The target is a bacterial protein containing an RNA polymerase sigma-70 region 2 domain. Its binding site spans helices and a connecting loop, and the binder is an antibody Fv.

Target sequence: MSRGDEAAFRDLLARYRSTMYETAYAALLDPEQVDATVADAFAEARRTAAGFLDSLGSVSGWLTHLTRLCIAARRRSGRPAT

Starting binder: VH: EVKLLESGGGLVKPGGSLKLSCTASGIDFGFRVMSWVRQIPEKRLEWVASIFPTGNTHYPDSVAGRFTISRDNVRNILYLQMSSLRSEDTALYYCARDMTFDYWGQGTLVTVSS VL: DIVMTQAAFSNPVTLGTSASISCRSTKSVVNEYGITQLYWYLQKPGQSPQLLIYQLSNRFSGVPNRFSSSGSGTDFTLRISRVEAEDVGVYYCAQINYDSVTFGGGTKLEIK

Predicted starting complex, target first:
């Protein structure tokens, strides 16, 4: 992957990190679980970015949705925050 | 060892302004949600404002547009700028950590009276 | 718009016996992830409130295990086994959503 793609992706995530943080905090209210959940959502966003770009959906909606999926997954598994 | 210390309370007339401060030590201030909660004398507790590490702020309708929460992450100080004060804003104002309010300061008294 | 209701006084208790404090909400405080966002605080005379219980049943650090909490989505009970003199004060329940926080009116625990 080229040099510009990673920098652009990093800038995208930085722009929306606060929204993802608030979404996870609203559900969990535990800073350690929130940090872990946002990290999981970033990893999923990286994995699925190509599919999103094809969808023409909103970035905010996409990242909020991924964050909510990670909240649900963390609750289901009972995984502790690292 | 968490210490939260509020200051800046006092007597102010209706329609006036006041800025509260809270100094914090013993916590990872820059990484925490910080909140203000007030207690009307001999009455209920009421959430007033929260500010996220990201800078986003949240307020109940009762103070929205009149109060502004802010933070200085270098000096570990939380602020509450209050404007257009009303008699119903008279309360003891607490600085609290997170929206769980797991640590509280001693409070600073704000009296709004003509 | 969720109202939390508590009786203003509990029945006075004898030292060493158990006490229960009730709290009721007008709507479920269980969020979309099944987490019950119910909190308990104690305000001892002349002191600031202190957190006792978070998310229905978890004791905050340093809180003795004689404090416990249980309930449904709208009815909650704080139980104190073996009440001690230092437990005197006002107990508040609260529901916490990131843009809506409401406290109960508080229940004063008294020793006979």
């Amino acid at each position: 992957m080229s040099r510009g793609d990673e920098a652009a992706f990093r800038d995208l995530l930085a722009r929306y990190r606060s929204t993802m943080y608030e979404t996870a905090y609203a559900a969990l209210l535990d800073p350690e679980q929130v940090d872990a959940t946002v990290a999981d959502a970033f990893a999923e966003a990286r994995r699925t970015a190509a599919g999103f770009l094809d969808s023409l959906g909103s970035v905010s909606g996409w990242l909020t949705h991924l964050t909510r999926l990670c909240i649900a997954a963390r609750r289901r598994s009972g995984r502790p925050a690292t | 060892e968490v210490k939260l210390l509020e200051s800046g309370g006092g007597l102010v007339k209706p329609g006036g302004s006041l800025k509260l401060s809270c100094t914090a030590s013993g916590i990872d201030f820059g990484f925490r949600v910080m909140s203000w909660v007030r207690q009307i004398p001999e009455k209920r507790l009421e959430w007033v404002a929260s500010i996220f590490p990201t800078g986003n702020t949240h307020y109940p309708d009762s103070v929205a547009g009149r109060f502004t929460i802010s933070r200085d992450n270098v000096r570990n100080i939380l602020y509450l700028q209050m404007s257009s004060l009303r008699s119903e804003d008279t309360a003891l104002y607490y600085c609290a950590r997170d929206m769980t309010f797991d640590y509280w300061g001693q409070g600073t008294l704000v009296t709004v009276s003509s | 718009d969720i109202v939390m209701t508590q009786a203003a006084f509990s029945n006075p208790v004898t030292l060493g016996t158990s006490a229960s404090i009730s709290c009721r909400s007008t709507k479920s405080v269980v969020n979309e992830y099944g987490i019950t966002q119910l909190y308990w605080y104690l305000q001892k005379p002349g002191q600031s409130p202190q957190l006792l219980i978070y998310q229905l049943s978890n004791r905050f650090s340093g809180v003795p295990n004689r404090f416990s909490s249980s309930g449904s989505g709208t009815d909650f009970t704080l139980r104190i086994s073996r009440v001690e003199a230092e437990d005197v004060g006002v107990y508040y329940c609260a529901q916490i959503n990131y843009d809506s926080v409401t406290f109960g009116g508080g229940t004063k625990l008294e020793i006979k």

Binder residues are marked HC (heavy chain) or LC (light chain) and numbered sequentially along each chain; unmarked residues belong to the target. All structures and binding outcomes here come from computer models, not measurements.

Problem: A candidate carries HC T54V, LC G34E and LC Y39F. HC Thr54 rests against Ser18 and Tyr21, LC Gly34 grazes Arg75, and LC Tyr39 grazes Leu29. True or false: predicted binding roughly equals the starting design's.

Solution: True, so the start remains the running best. HC Val54 keeps Ser18 but loses Tyr21, LC Glu34 still only grazes Arg75, and LC Phe39 meets Leu29. The gain and loss may cancel.

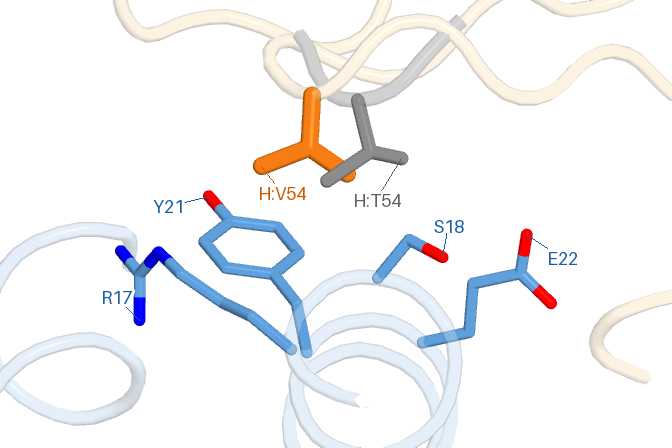
HC T54V near Ser18, Tyr21 and Glu22, with the old side chain gray, the new orange and target residues blue. In every panel, a dashed line is a polar contact in that particular model; some don't hold up in repeat predictions, and the text doesn't count them.

Problem: HC F31V and LC Y98P replace aromatics that skim Tyr21 and Ala26, respectively. Is the binder predicted to become less sticky?

Solution: No, stickier, and both replacements carry forward. HC Val31 brushes Tyr21 and Pro31, while LC Pro98 settles against Ala26. Compact side chains may fit better here.

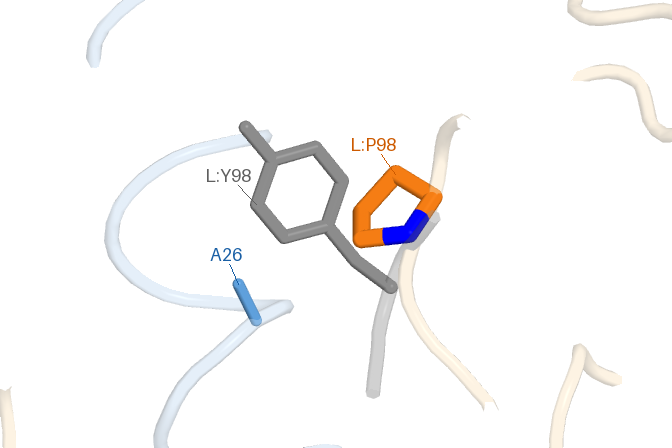
LC Y98P beside Ala26.

Problem: HC Asn56 hydrogen-bonds to Glu22, HC Asp98 grazes Tyr25, and LC Ile35 contacts Ala27 and Arg75. With HC N56T, HC D98L and LC I35L, would modelled binding strengthen?

Solution: No, it would weaken. HC Thr56 keeps the bond, HC Leu98 meets Tyr25 and Pro31, and LC Leu35 moves to Leu28. The pose shifts, and new salt bridges apparently fail to offset packing lost elsewhere at Tyr21 and Pro31.

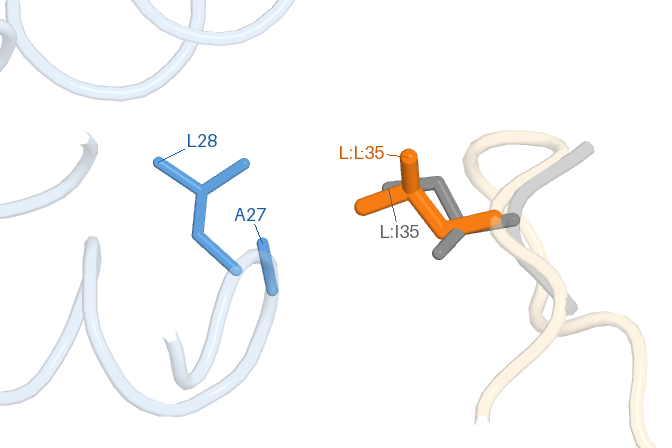
LC I35L near Ala27 and Leu28, with the old binder overlaid on the new pose.

Problem: HC Pro53 contacts Tyr21, HC Thr100 contacts Leu29, and LC Gln37 hydrogen-bonds to Ala26's backbone. Do HC P53Q, HC T100V and LC Q37N bring stronger predicted binding?

Solution: No, it about matches the running best. Both HC positions keep their partners. LC Asn37 loses the bond, but new backbone bonds from LC Asn31 and LC Gln55 may compensate.

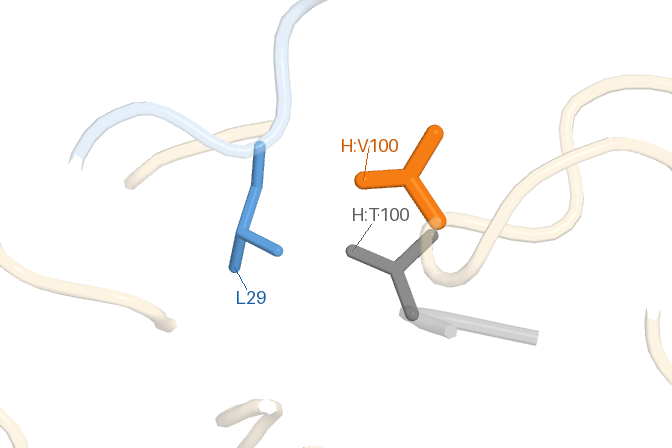
HC T100V beside Leu29.

Problem: HC P53Q, facing Tyr21, is paired with HC D102K, whose aspartate has no lasting contact. True or false: predicted binding stays about equal.

Solution: False; it improves, and both replacements stay. HC Gln53 keeps Tyr21, and HC Lys102 forms salt bridges with Asp30 and Glu32. The pose shifts, and HC Thr54 hydrogen-bonds to Glu22. Reversing the charge beside an acidic patch probably helps, though it is not tested alone.

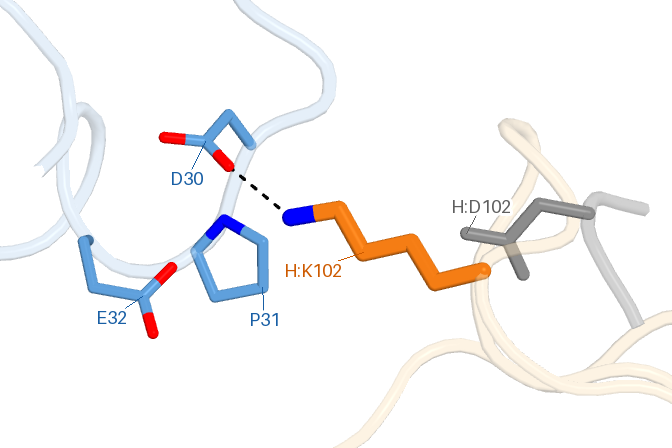
HC D102K near Asp30, Pro31 and Glu32.

Problem: HC Thr100 lies against Leu29, while LC Asp99 has no stable partner. Do HC T100V and LC D99S make the modelled binder less sticky?

Solution: Yes. HC Val100 retains Leu29, and LC Ser99 remains unengaged. LC Tyr33 loses a hydrogen bond to Arg68, but the replaced residues' own contacts do not explain the decline.

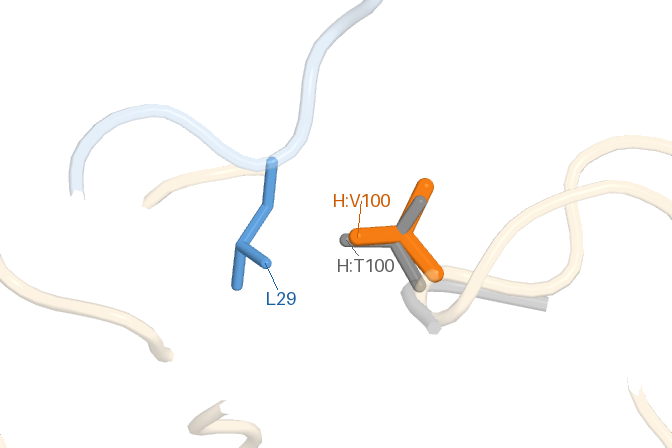
HC T100V against Leu29.

Problem: LC Gln37 now hydrogen-bonds to Ala27's backbone; LC Phe60 and LC Asn97 lack steady contacts. With LC Q37N, LC F60A and LC N97S, would predicted binding strengthen?

Solution: Yes, and this becomes the running best. LC Asn37 packs against Leu29, LC Ser97 brushes it, and LC Ala60 stays clear. HC Arg32 gains a hydrogen bond to Tyr25 and a salt bridge to Asp35. Since LC Q37N also appeared in a neutral candidate, the benefit may depend on the combination.

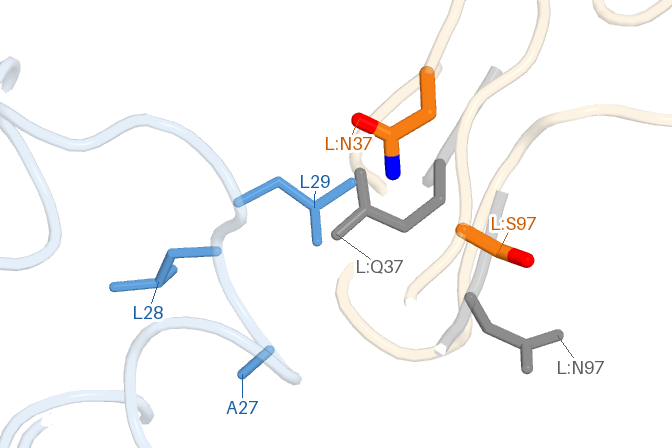
LC Q37N and LC N97S near Ala27, Leu28 and Leu29.

Problem: HC Arg32 bonds to Tyr25 and Asp35, HC Thr54 to Glu22, and HC Asp98 to Tyr25. Do HC R32M, HC T54I and HC D98T yield stronger computed binding?

Solution: No, it weakens sharply, with no reliable pose. Stripping charges and hydrogen-bonding groups together probably leaves the target's polar side chains without partners.

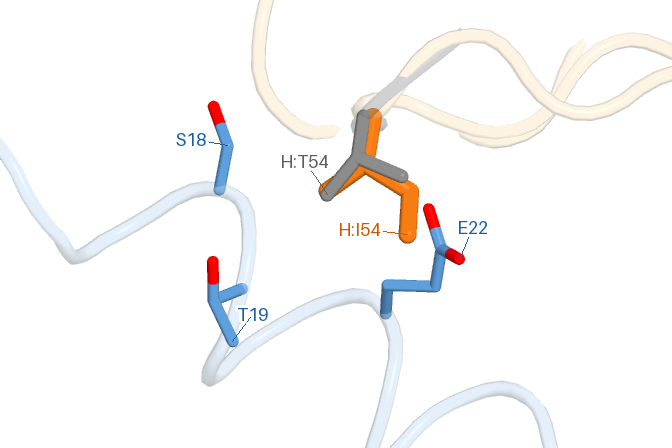
HC T54I near Ser18, Thr19 and Glu22, overlaid on the earlier pose.

Problem: HC D28S replaces a salt-bridge partner of Arg17, and LC N37D alters a residue touching Leu29. True or false: predicted binding stays about equal.

Solution: False; it is far worse. HC Ser28 loses the bridge, and LC Asp37 puts a charge against hydrophobic Leu29. Either could be costly.

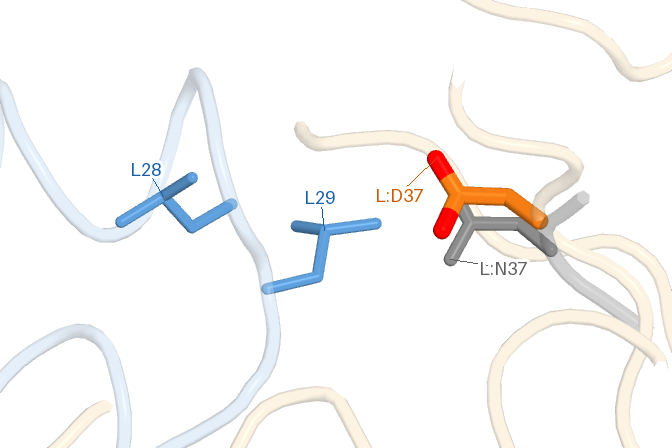
LC N37D near Leu28 and Leu29.

Problem: LC Tyr33 contacts Ala27, Ile71 and Arg75, and LC Pro98 contacts Ala26 and Leu29. With LC Y33W and LC P98L, is the binder predicted to be less sticky?

Solution: Yes, much less. LC Trp33 adds Ala72, but LC Leu98 loses Leu29, and HC Gln53 and HC Thr54 lose backbone-mediated bonds with Glu22. Extra bulk may unsettle the far side of the interface.

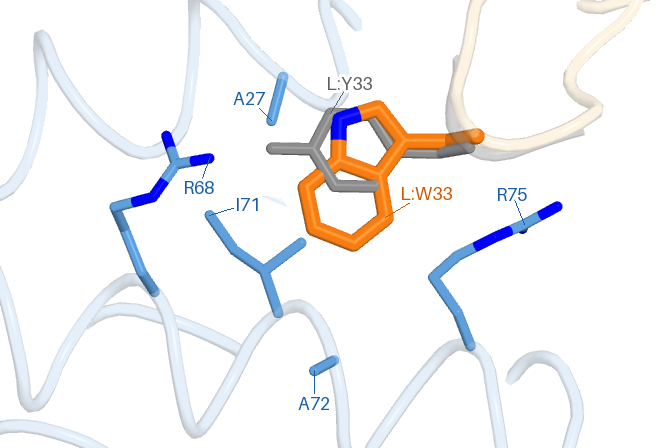
LC Y33W near Ala27, Ile71, Ala72 and Arg75.

Problem: HC Arg32 engages Tyr25 and Asp35, HC Val33 touches Tyr25, and LC Ile96 touches Leu29. With HC R32F, HC V33K and LC I96Y, would modelled binding strengthen?

Solution: No, it would fall steeply, with no dependable pose. Phenylalanine cannot form the salt bridge, and lysine and tyrosine may crowd snug hydrophobic contacts.

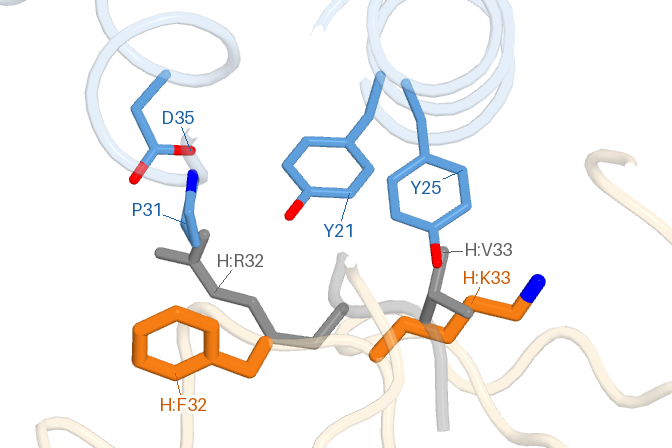
HC R32F and HC V33K near Tyr21, Tyr25, Pro31 and Asp35.

Problem: HC Thr54 touches Ser18 and hydrogen-bonds to Glu22; HC Thr100 skims Leu29, Asp30 and Pro31. Do HC T54H and HC T100V strengthen predicted binding?

Solution: No, it is far weaker, and the pose is uncertain. Histidine may be too large for threonine's place. Valine was tolerated at HC 54, but that was before the Glu22 bonds formed.

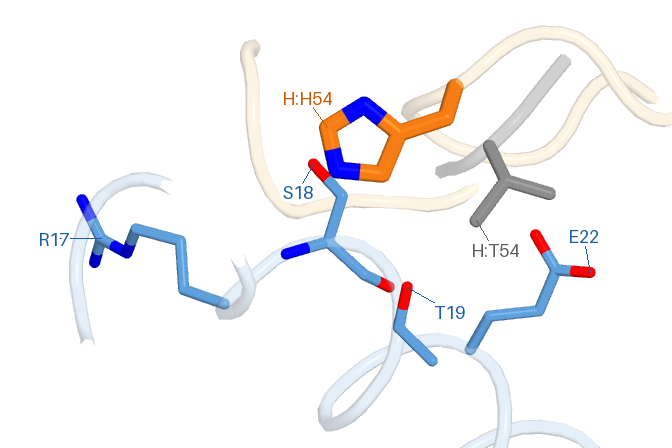
HC T54H near Ser18, Thr19 and Glu22, overlaid on the earlier pose.

Problem: HC Asn56 bonds to Glu22, LC Asn31 bonds to Ala27's backbone, and LC Tyr54 touches Asp30. True or false: HC N56T, LC N31Q and LC Y54L leave predicted binding about equal.

Solution: True, and the running best stands. LC Gln31 loses its bond, but HC Thr56 still bonds to Glu22 and LC Leu54 still meets Asp30, which apparently suffices.

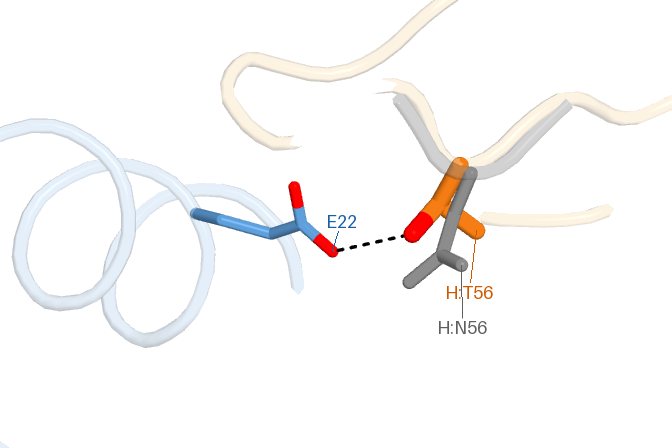
HC N56T beside Glu22.

Problem: HC Thr100 skims Leu29 through Pro31, LC Ile96 presses on Leu29, and LC Ser97 brushes it. Do HC T100Y, LC I96K and LC S97A make the modelled binder less sticky?

Solution: Yes. HC Tyr100 hydrogen-bonds to the backbone from Leu28 to Asp30, but LC Lys96 and LC Ala97 only graze Leu28. HC Met99 and LC Asn37 lose Leu29, suggesting that the newcomers disrupt packing around it.

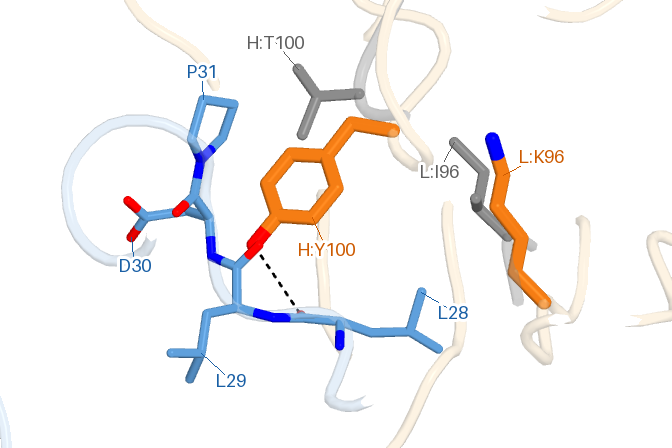
HC T100Y and LC I96K near Leu28, Leu29, Asp30 and Pro31.

Problem: HC Arg97 and LC Val30 lack lasting contacts, while LC Ile96 rests on Leu29. With HC R97F, LC V30L and LC I96A, would predicted binding strengthen?

Solution: Yes, and all three carry forward. HC Phe97 packs against Pro31, LC Leu30 stays unengaged, and LC Ala96 only brushes Leu29. HC Met99 regains Tyr25. Aromatic rings pair well with proline, and alanine may leave useful room.

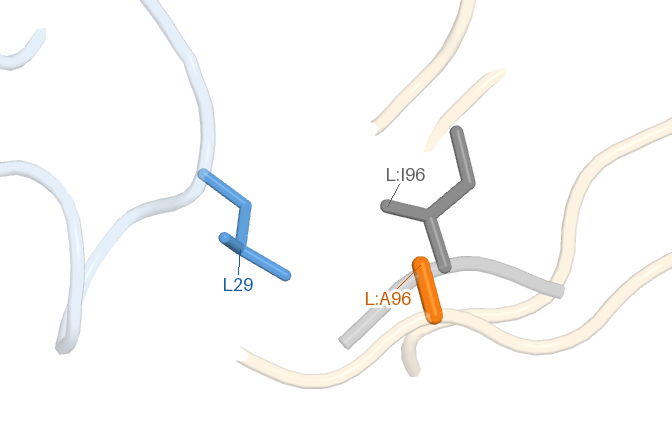
LC I96A beside Leu29.

Problem: HC Val33 touches Tyr25, while HC Asp98 hydrogen-bonds to it and contacts Pro31. Do HC V33K and HC D98I bring stronger computed binding?

Solution: No, it drops greatly, leaving no trustworthy pose. Lysine probably suits the ring's surroundings poorly, and isoleucine cannot accept a bond from its hydroxyl.

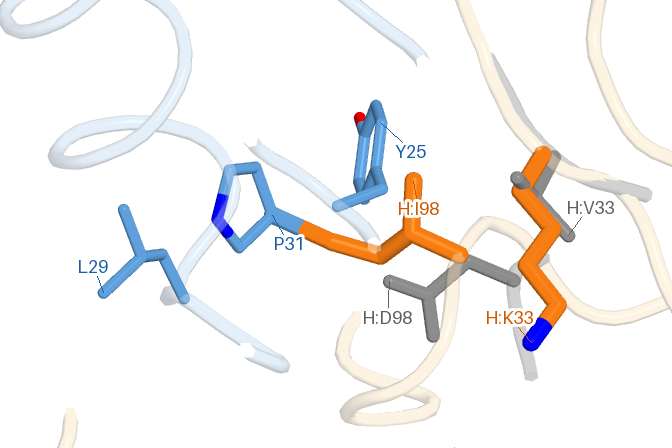
HC D98I and HC V33K near Tyr25, Leu29 and Pro31.

Problem: HC Phe52 lies against Glu22 and Tyr25, and LC Tyr33 against Ala27, Ile71 and Arg75. True or false: HC F52L and LC Y33K leave predicted binding about equal.

Solution: False; it is far worse, with no convincing pose. Both aromatic surfaces disappear, and lysine may be repelled by Arg75.

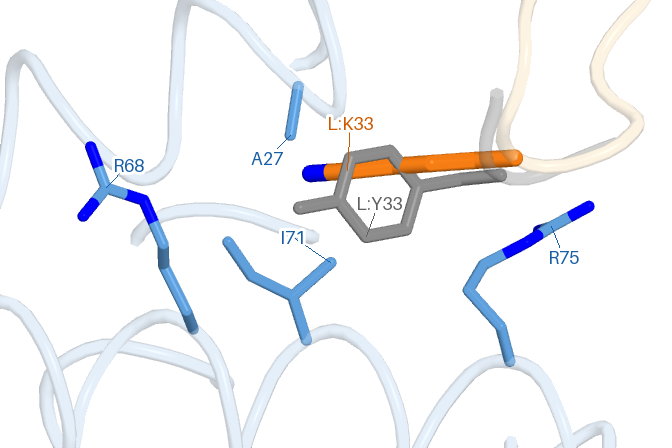
LC Y33K near Ala27, Arg68, Ile71 and Arg75, overlaid on the earlier pose.

The overall best combines HC F31V, P53Q, R97F and D102K with LC V30L, Q37N, F60A, I96A, N97S and Y98P. Its interface is modelled confidently, and it is predicted to bind far better than the start.

Final binder: VH: EVKLLESGGGLVKPGGSLKLSCTASGIDFGVRVMSWVRQIPEKRLEWVASIFQTGNTHYPDSVAGRFTISRDNVRNILYLQMSSLRSEDTALYYCAFDMTFKYWGQGTLVTVSS VL: DIVMTQAAFSNPVTLGTSASISCRSTKSVLNEYGITNLYWYLQKPGQSPQLLIYQLSNRASGVPNRFSSSGSGTDFTLRISRVEAEDVGVYYCAQASPDSVTFGGGTKLEIK

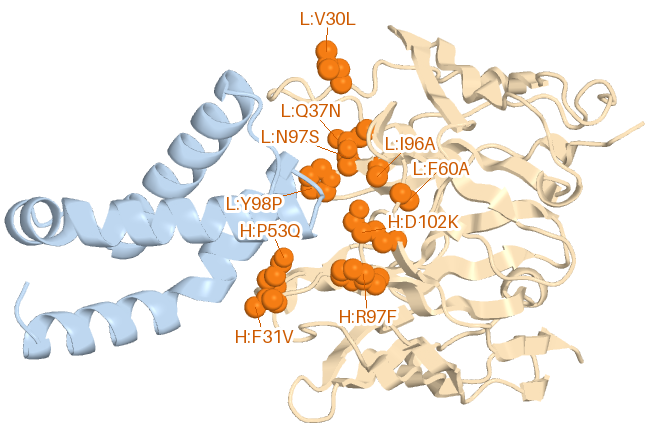
The final complex, with the target pale blue, the binder pale orange and changed side chains as orange spheres.

Because replacements came in groups, individual preferences remain inferences. The predictions favor hydrogen-bonding side chains around Glu22, as at HC Thr54 and HC Asn56, with HC Gln53 alongside. Tyr25 takes hydrophobic packing from HC Val33, HC Phe52 and HC Met99, plus a bond from HC Asp98. Acidic Asp30 and Asp35 suit positive HC Lys102 and HC Arg32, while Pro31 suits aromatic HC Phe97. LC Tyr33 covers Ala27, Ile71 and Arg75, and compact LC Pro98 fits Ala26.

The predictions favor small, uncharged residues at LC 37, 96 and 97 near Leu29. They disfavor candidates that add bulk at HC 54, put lysine at HC 33 or LC 33, or give up the charges at HC 28, 32 and 98.